Q: What chemical problem does this site on the Fusarium BTB domain-containing protein pose?

A: A binder has to cover nonpolar side chains while accommodating the charged groups and exposed backbone around them, since burying a polar group without a partner costs energy. All structures and binding effects discussed here come from computation and remain to be checked by experiment.

Q: The target sequence is: MKPSLLVFAPKGDTDIILRKPNFRSHPEPLPEAADPDAAEEENELERPASEEFKDFTSSIQSRGDLKNLKPFYEHGQNAELCYRVSSAHLMLASPVFKAMLDGPFKESCRNQNGRFEAKAFEYSAEALLILLDIMHGHHRRVPKTMELSLLTEMAILVDYYICHEIVEMFSENWIASVIQEDEIEGSDYQANISRLFISWVFEKTELFNSVVYSILKLTARPIRTDLPLPNTILDSLEQRGQSLTQGFLDNLYELLDSFWSSDGGYAQLRLGGHEPYGPSC

The starting minibinder, 94 residues long, is: SVALALLLVKKRLDKVENIYRNGQDNWDDAQKLKEEVDDILENLKKFKDSAEASGSMTEEDKKEEKEYEKRLKELRKKIEKLIKKYEKEEAEKQ

Computed backbone of the complex, before any changes:
Amino acid sequence: MKPSLLVFAPKGDTDIILRKPNFRSHPEPLPEAADPDAAEEENELERPASEEFKDFTSSIQSRGDLKNLKPFYEHGQNAELCYRVSSAHLMLASPVFKAMLDGPFKESCRNQNGRFEAKAFEYSAEALLILLDIMHGHHRRVPKTMELSLLTEMAILVDYYICHEIVEMFSENWIASVIQEDEIEGSDYQANISRLFISWVFEKTELFNSVVYSILKLTARPIRTDLPLPNTILDSLEQRGQSLTQGFLDNLYELLDSFWSSDGGYAQLRLGGHEPYGPSC
Amino acid sequence: SVALALLLVKKRLDKVENIYRNGQDNWDDAQKLKEEVDDILENLKKFKDSAEASGSMTEEDKKEEKEYEKRLKELRKKIEKLIKKYEKEEAEKQ
């Protein structure tokens, strides 16, 4: 099966091979599950007209095509997508790409076609396209706003490739357009886990603290997520959640005692006797 | 540099551990993940031998390298068990 090719630099010397694209949104093979006639929003991709790519298919024509890519082909084989890019732009933008392409590892060796190869796994194909457009200076193609789900995928990439600086001109707008304080209180749990991760990756301390507070008010359960939050953060949030749950139970018992006390005359005596045993310190 | 090489190993290790935690659906996925872990181990060993020969590793670097090697080997064992599980399941369908 020939993978699709996306070109970001006409003289691109590097191929990023994305395996299992969009896996977080499509975690299992679903043969015949797709709705083949569903209309999709289309965004035009700029492509060099003069290049020949005989080892690739041209099935990807818009960003909409990327959004709905399946992580597996019909026979269960992992799907692949190729992004042709400039190693110089990657290394300037990302210390991880610099280590990969200019380091002591085999990814710094060109293949038989004279190109570097870099592997990527399970990322959003659309998010990776946006990141690579930023790295190659294709800023007119970069969306000024994005929905929470796409920003979550961008945060996964920014965290891995350590490319916070190059996205900074865009990320402030993306975050402001998606995250509002009143939305945090009214949002479902999984949306707030995504906001937690985004705020951690982009180092938005006030937002992070607001989201932590909101999550911990609503749940007694350990946080379960496929997002790459450090285990130390997950463990710390679990311990804080257990403390808040105990406080809820204490308040509930106090409320029940209040209702019981209003049933009879001796309820006043019980309330008057609540004071602790009188020690000390 | 030593710090940059160890950074890449850490990122690759964290990534493959996360992929393993999320689950492998079939033999092919488990096999490809094992190949990635083996590649990281091979690169780490080649890097370690070169850096030790030149004397460029600090004691902290050596401790960090040992931790990553241990985690990679433990992960490889877990993946190998998963591969054997899928191979047994396929044989039982025959």

How do they meet?

A: The binder's first helix supplies most of the interface, running from the target's Pro95 and Phe105, past Tyr160, to Asp226 and Asn231. The second helix adds contacts around target Phe105. Each variant is compared with the reference, meaning the best design so far.

Q: What does Lys11Trp do in the binder's first helix?

A: It is predicted to impair binding severely. Lysine hydrogen-bonds to the backbone of target Asp159 and rests against Tyr160 and Ile162. With tryptophan, no reliable binding arrangement emerges, perhaps because a bulky ring cannot replace a slender chain with a charged tip.

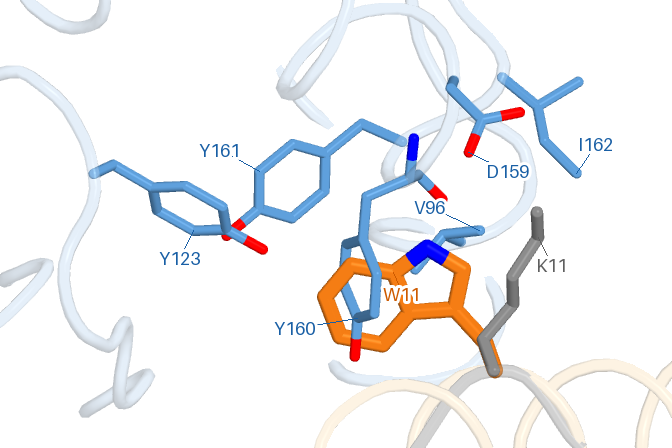
Lys11Trp is overlaid on the reference pose, with the old side chain gray, the new one orange, and target residues including Asp159, Tyr160 and Ile162 blue. Throughout, dashed lines are the polar contacts of just the one model drawn; the discussion ignores those that don't recur across predictions.

Q: And Phe47Leu, in the second helix?

A: Predicted binding is stronger, and this variant becomes the reference. Leucine only grazes target Pro104, which phenylalanine lies against, but the binder shifts. Its Lys11 gains a salt bridge to target Asp159, and its Arg21 gains hydrogen bonds to the backbone of Leu227 and Leu229. These may outweigh the lost contacts of binder Val9 with Phe105 and binder Asp39 with Lys106.

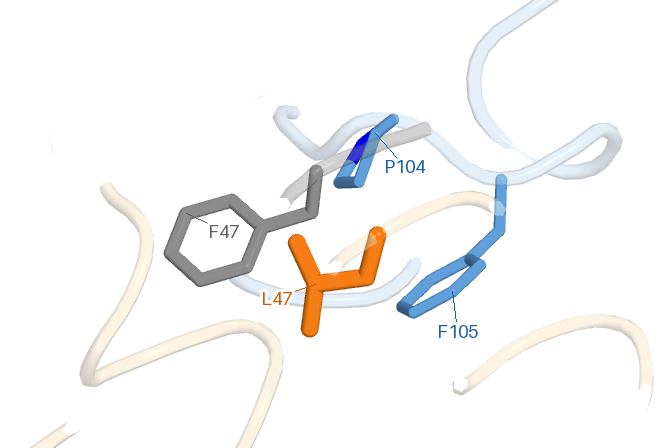
Phe47Leu is shown beside target Pro104 and Phe105.

Q: What about Leu8Glu, in the first helix?

A: Predicted binding is about the same, so leucine stays. Both side chains contact target Ala99, Met100 and Phe105. The pose shifts and contacts are traded: for example, binder Arg12 gains a salt bridge to Glu107 while binder Lys11 loses its bridge to Asp159. Such exchanges may cancel out.

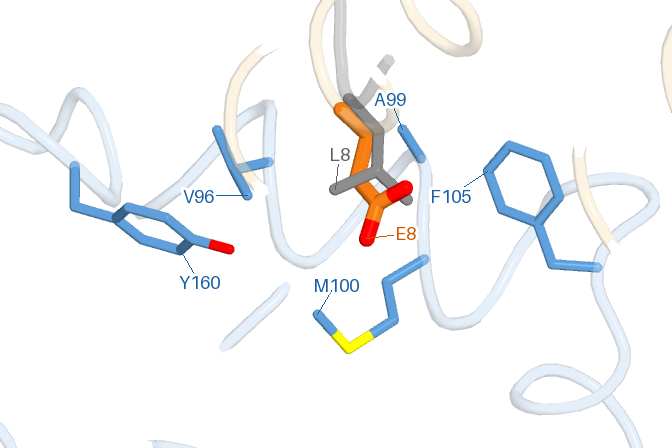
Leu8Glu is shown with target Ala99, Met100 and Phe105.

Q: How does Asn22Trp fare, at that helix's far end?

A: It is expected to reduce affinity sharply. Asparagine sits against target Asp226, whereas the tryptophan variant cannot be placed with confidence. A large ring probably fits poorly beside this acidic loop residue.

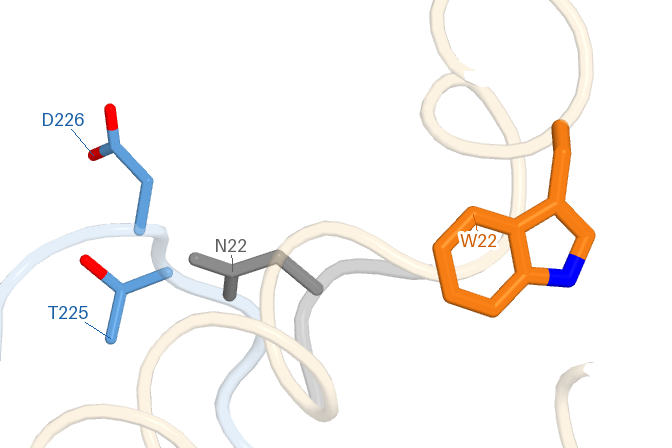
Asn22Trp is overlaid on the reference pose near target Thr225 and Asp226.

Q: What happens with Asn43Ile, in the second helix?

A: The modelled interaction gets much weaker. Either residue contacts target Phe105. Elsewhere, binder Leu8 loses Ala99 and binder Arg21 loses its bond to Leu227, although binder Asn22 gains one to the backbone of Thr225. The branched side chain may disturb the fit, but the contacts do not clearly explain so large an effect.

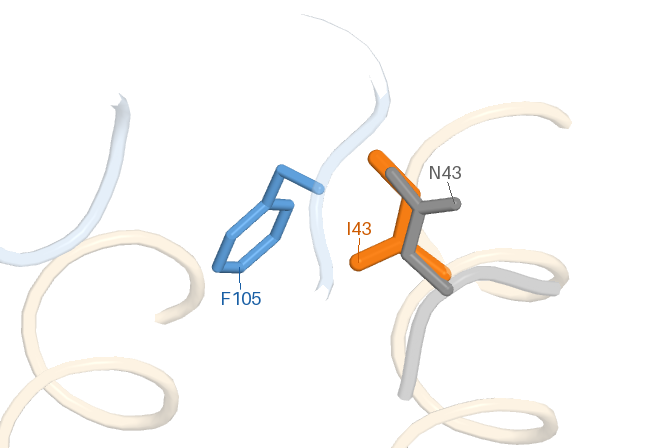
Asn43Ile is shown beside target Phe105.

Q: And Lys15Met, in the first helix?

A: Predicted binding is far weaker. In the reference, lysine only brushes target Phe121, Tyr123 and Tyr160. Methionine settles against Phe121 and Tyr160, but the binder moves, losing the links from its Lys11, Asn18 and Arg21 to Asp159, Pro228 and Leu227, respectively. Closer local packing and a restored salt bridge from binder Asp39 to Lys106 apparently cannot compensate.

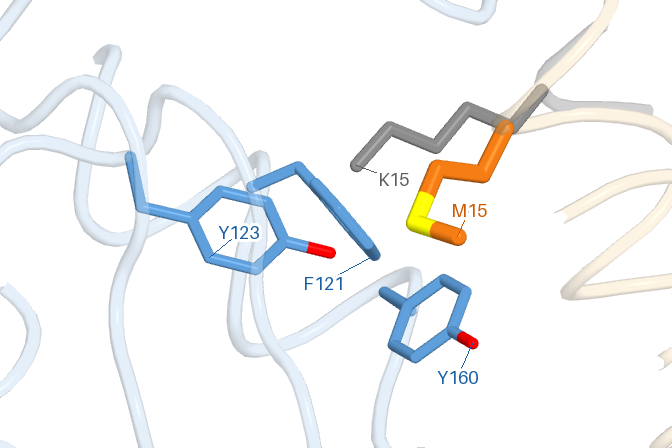
Lys15Met is shown with target Phe121, Tyr123 and Tyr160.

Q: What does Leu47Ile do?

A: It is predicted to improve binding and is carried into the reference. Leucine's glancing contact with target Pro104 gives way to packing against Phe105. Binder Val9 also regains Phe105, and binder Arg12 forms a salt bridge with Glu107. Isoleucine is the same size as leucine but branches nearer the backbone, so shape probably makes the difference.

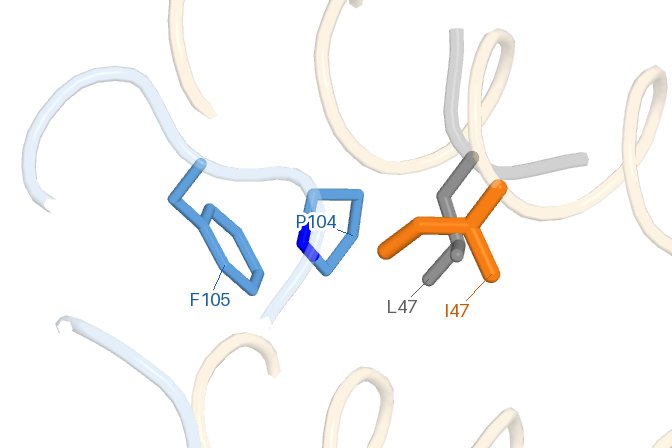
Leu47Ile is shown beside target Pro104 and Phe105.

Q: How about Lys11Val?

A: It is expected to hurt binding badly. Lysine reaches the backbone of target Asp159 and lies along Tyr160 and Ile162, while valine yields no dependable pose. Since both a smaller and a larger replacement fare poorly, this position seems to need lysine's combination of reach and an amino group.

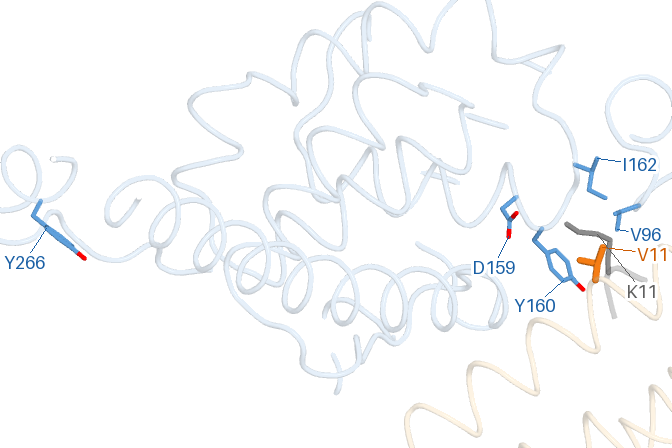
Lys11Val is shown with target Asp159, Tyr160 and Ile162.

Q: And Leu7Ile, in the first helix?

A: The modelled interaction becomes far weaker. Leucine fits against target Pro95 and Ile162, but isoleucine only skims Val96 and Ile162. Binder Lys15, Asn18 and Arg21 also lose their respective contacts with Tyr123, Pro228 and Leu227. The swap that suits position 47 seems here to put the bulk too close to the helix to fill the space.

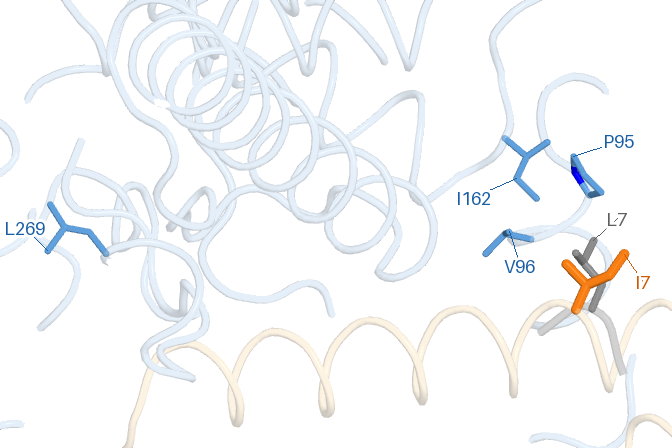
Leu7Ile is shown with target Pro95, Val96 and Ile162.

Q: What comes of Leu4Glu, near the binder's amino terminus?

A: Expected affinity is essentially unchanged, and the reference keeps leucine. Leucine contacts target Pro95, Lys98 and Ala99. Glutamate retains only Lys98 but forms a salt bridge with it, plausibly offsetting the lost nonpolar contact.

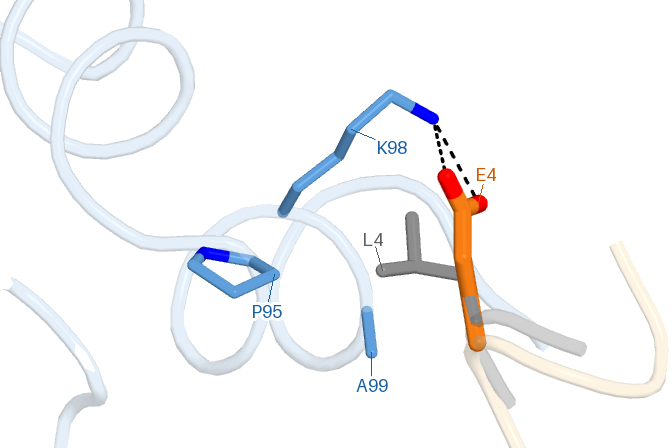
Leu4Glu is shown with target Pro95, Lys98 and Ala99.

Q: What about Leu8Tyr?

A: It is expected to enhance affinity, giving a new reference. Tyrosine keeps target Met100 and Phe105, contacts Val96 in place of Ala99, and hydrogen-bonds to Glu107, which loses its salt bridge with binder Arg12. A ring with a polar tip appears well suited to a nonpolar patch bordered by a carboxylate.

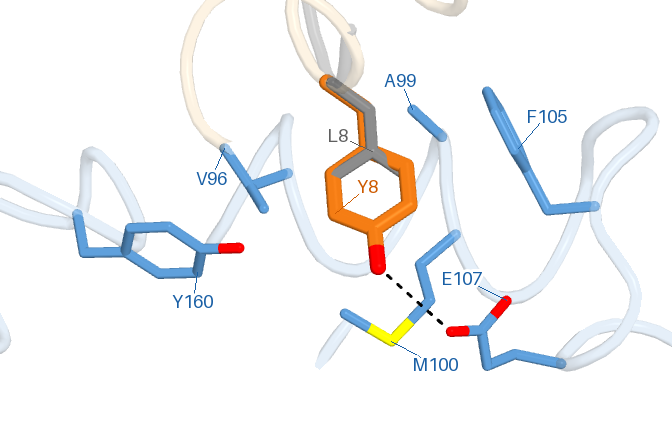
Leu8Tyr is shown with target Val96, Met100, Phe105 and Glu107.

Q: How does Asn22Tyr compare?

A: It is predicted to impair binding greatly. Tyrosine still contacts target Asp226, but the pose changes, and binder Leu4, Asn18 and Arg21 lose Pro95, Pro228 and Leu229, respectively. Together with the tryptophan result, this suggests that a large aromatic group here displaces the helix.

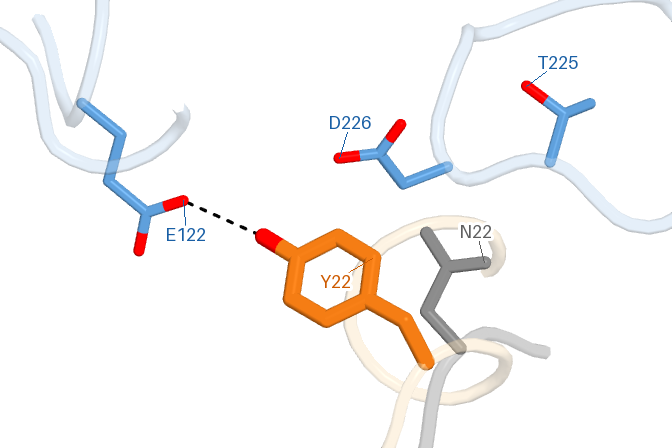
Asn22Tyr is shown with target Glu122, Thr225 and Asp226.

Q: And Glu64Tyr, in the third helix?

A: Predicted binding holds about level, so the reference stands. The pose shifts, but neither side chain makes a lasting contact with the target.

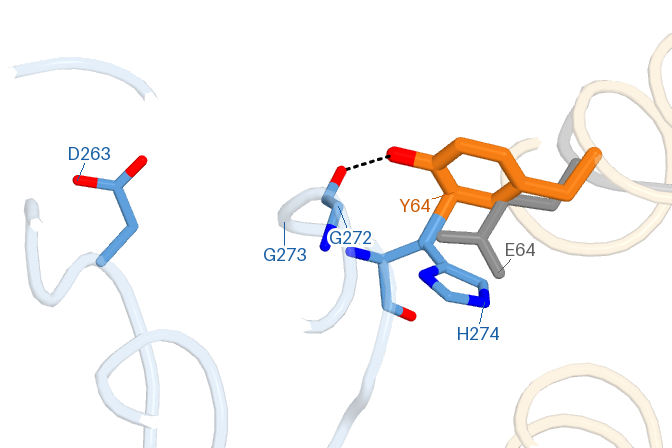
Glu64Tyr is shown with target Asp263, Gly272, Gly273 and His274.

Q: What about Glu64Asp?

A: The modelled interaction is again much the same, and glutamate stays. Aspartate also has no consistent target partner, as expected for a position outside the interface.

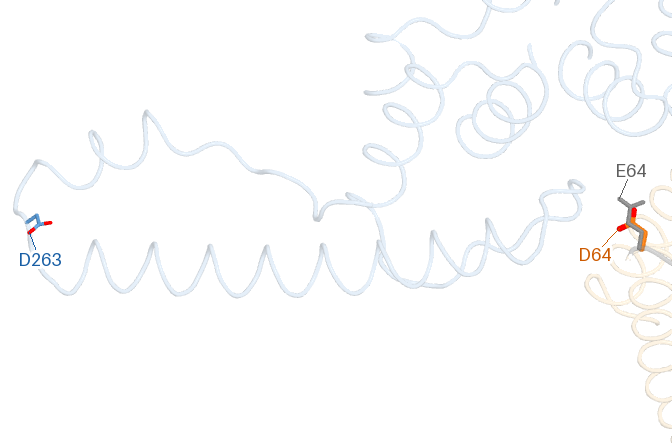
Glu64Asp is shown with target Asp263.

Q: What does Tyr8Phe do?

A: Predicted binding is much weaker, so tyrosine is retained. The ring still meets target Val96, Met100 and Phe105, but removing the hydroxyl removes the hydrogen bond to Glu107, and binder Val9 loses Phe105. Leucine and glutamate fare alike without that bond, so the hydroxyl may matter specifically when a bulky ring sits beside Glu107.

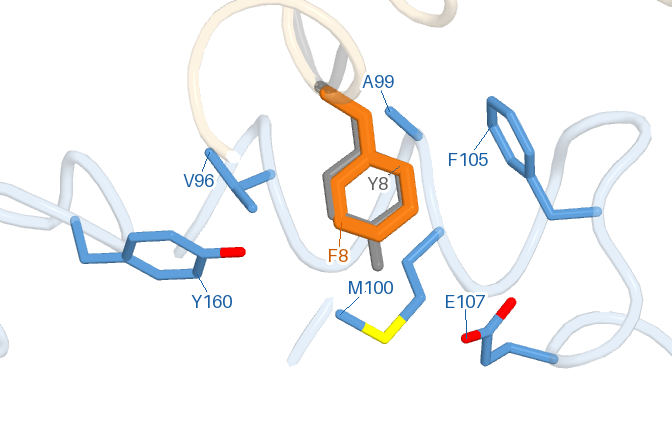
Tyr8Phe is shown with target Val96, Met100, Phe105 and Glu107.

Q: Which design comes out best overall?

A: The one carrying Leu8Tyr + Phe47Ile, whose predicted binding is far stronger than the starting design's and whose interface is modelled with confidence. Its sequence is: SVALALLYVKKRLDKVENIYRNGQDNWDDAQKLKEEVDDILENLKKIKDSAEASGSMTEEDKKEEKEYEKRLKELRKKIEKLIKKYEKEEAEKQ

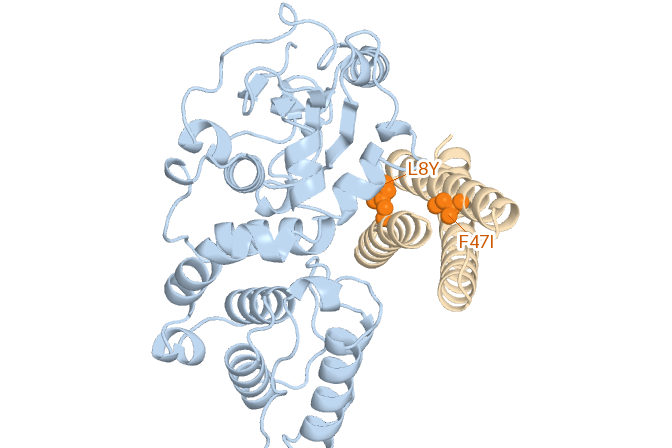
The final complex shows the target in pale blue and the binder in pale orange, with the side chains of Leu8Tyr + Phe47Ile as orange spheres.

Q: What does this target want from a binder?

A: The predictions favor a first helix that combines fitted nonpolar packing with polar anchors. Binder Leu7 covers Pro95 and Ile162, Tyr8 offers a ring to the Met100 patch and a hydroxyl to Glu107, and Lys11 extends its charged tip to Asp159. Farther along, binder Lys15 hydrogen-bonds to Tyr123, while binder Asn18 and Arg21 engage the loop backbone from Asp226 to Leu229, though neither of those two is varied.

On the binder's second helix, the predictions favor Ile47 and polar Asn43 against target Phe105. Binder position 4 accepts leucine or glutamate, and position 64 tolerates both substitutions tried. They argue against large aromatics at 22, tryptophan or valine at 11, methionine at 15, isoleucine at 7 or 43, and a ring without its hydroxyl at 8.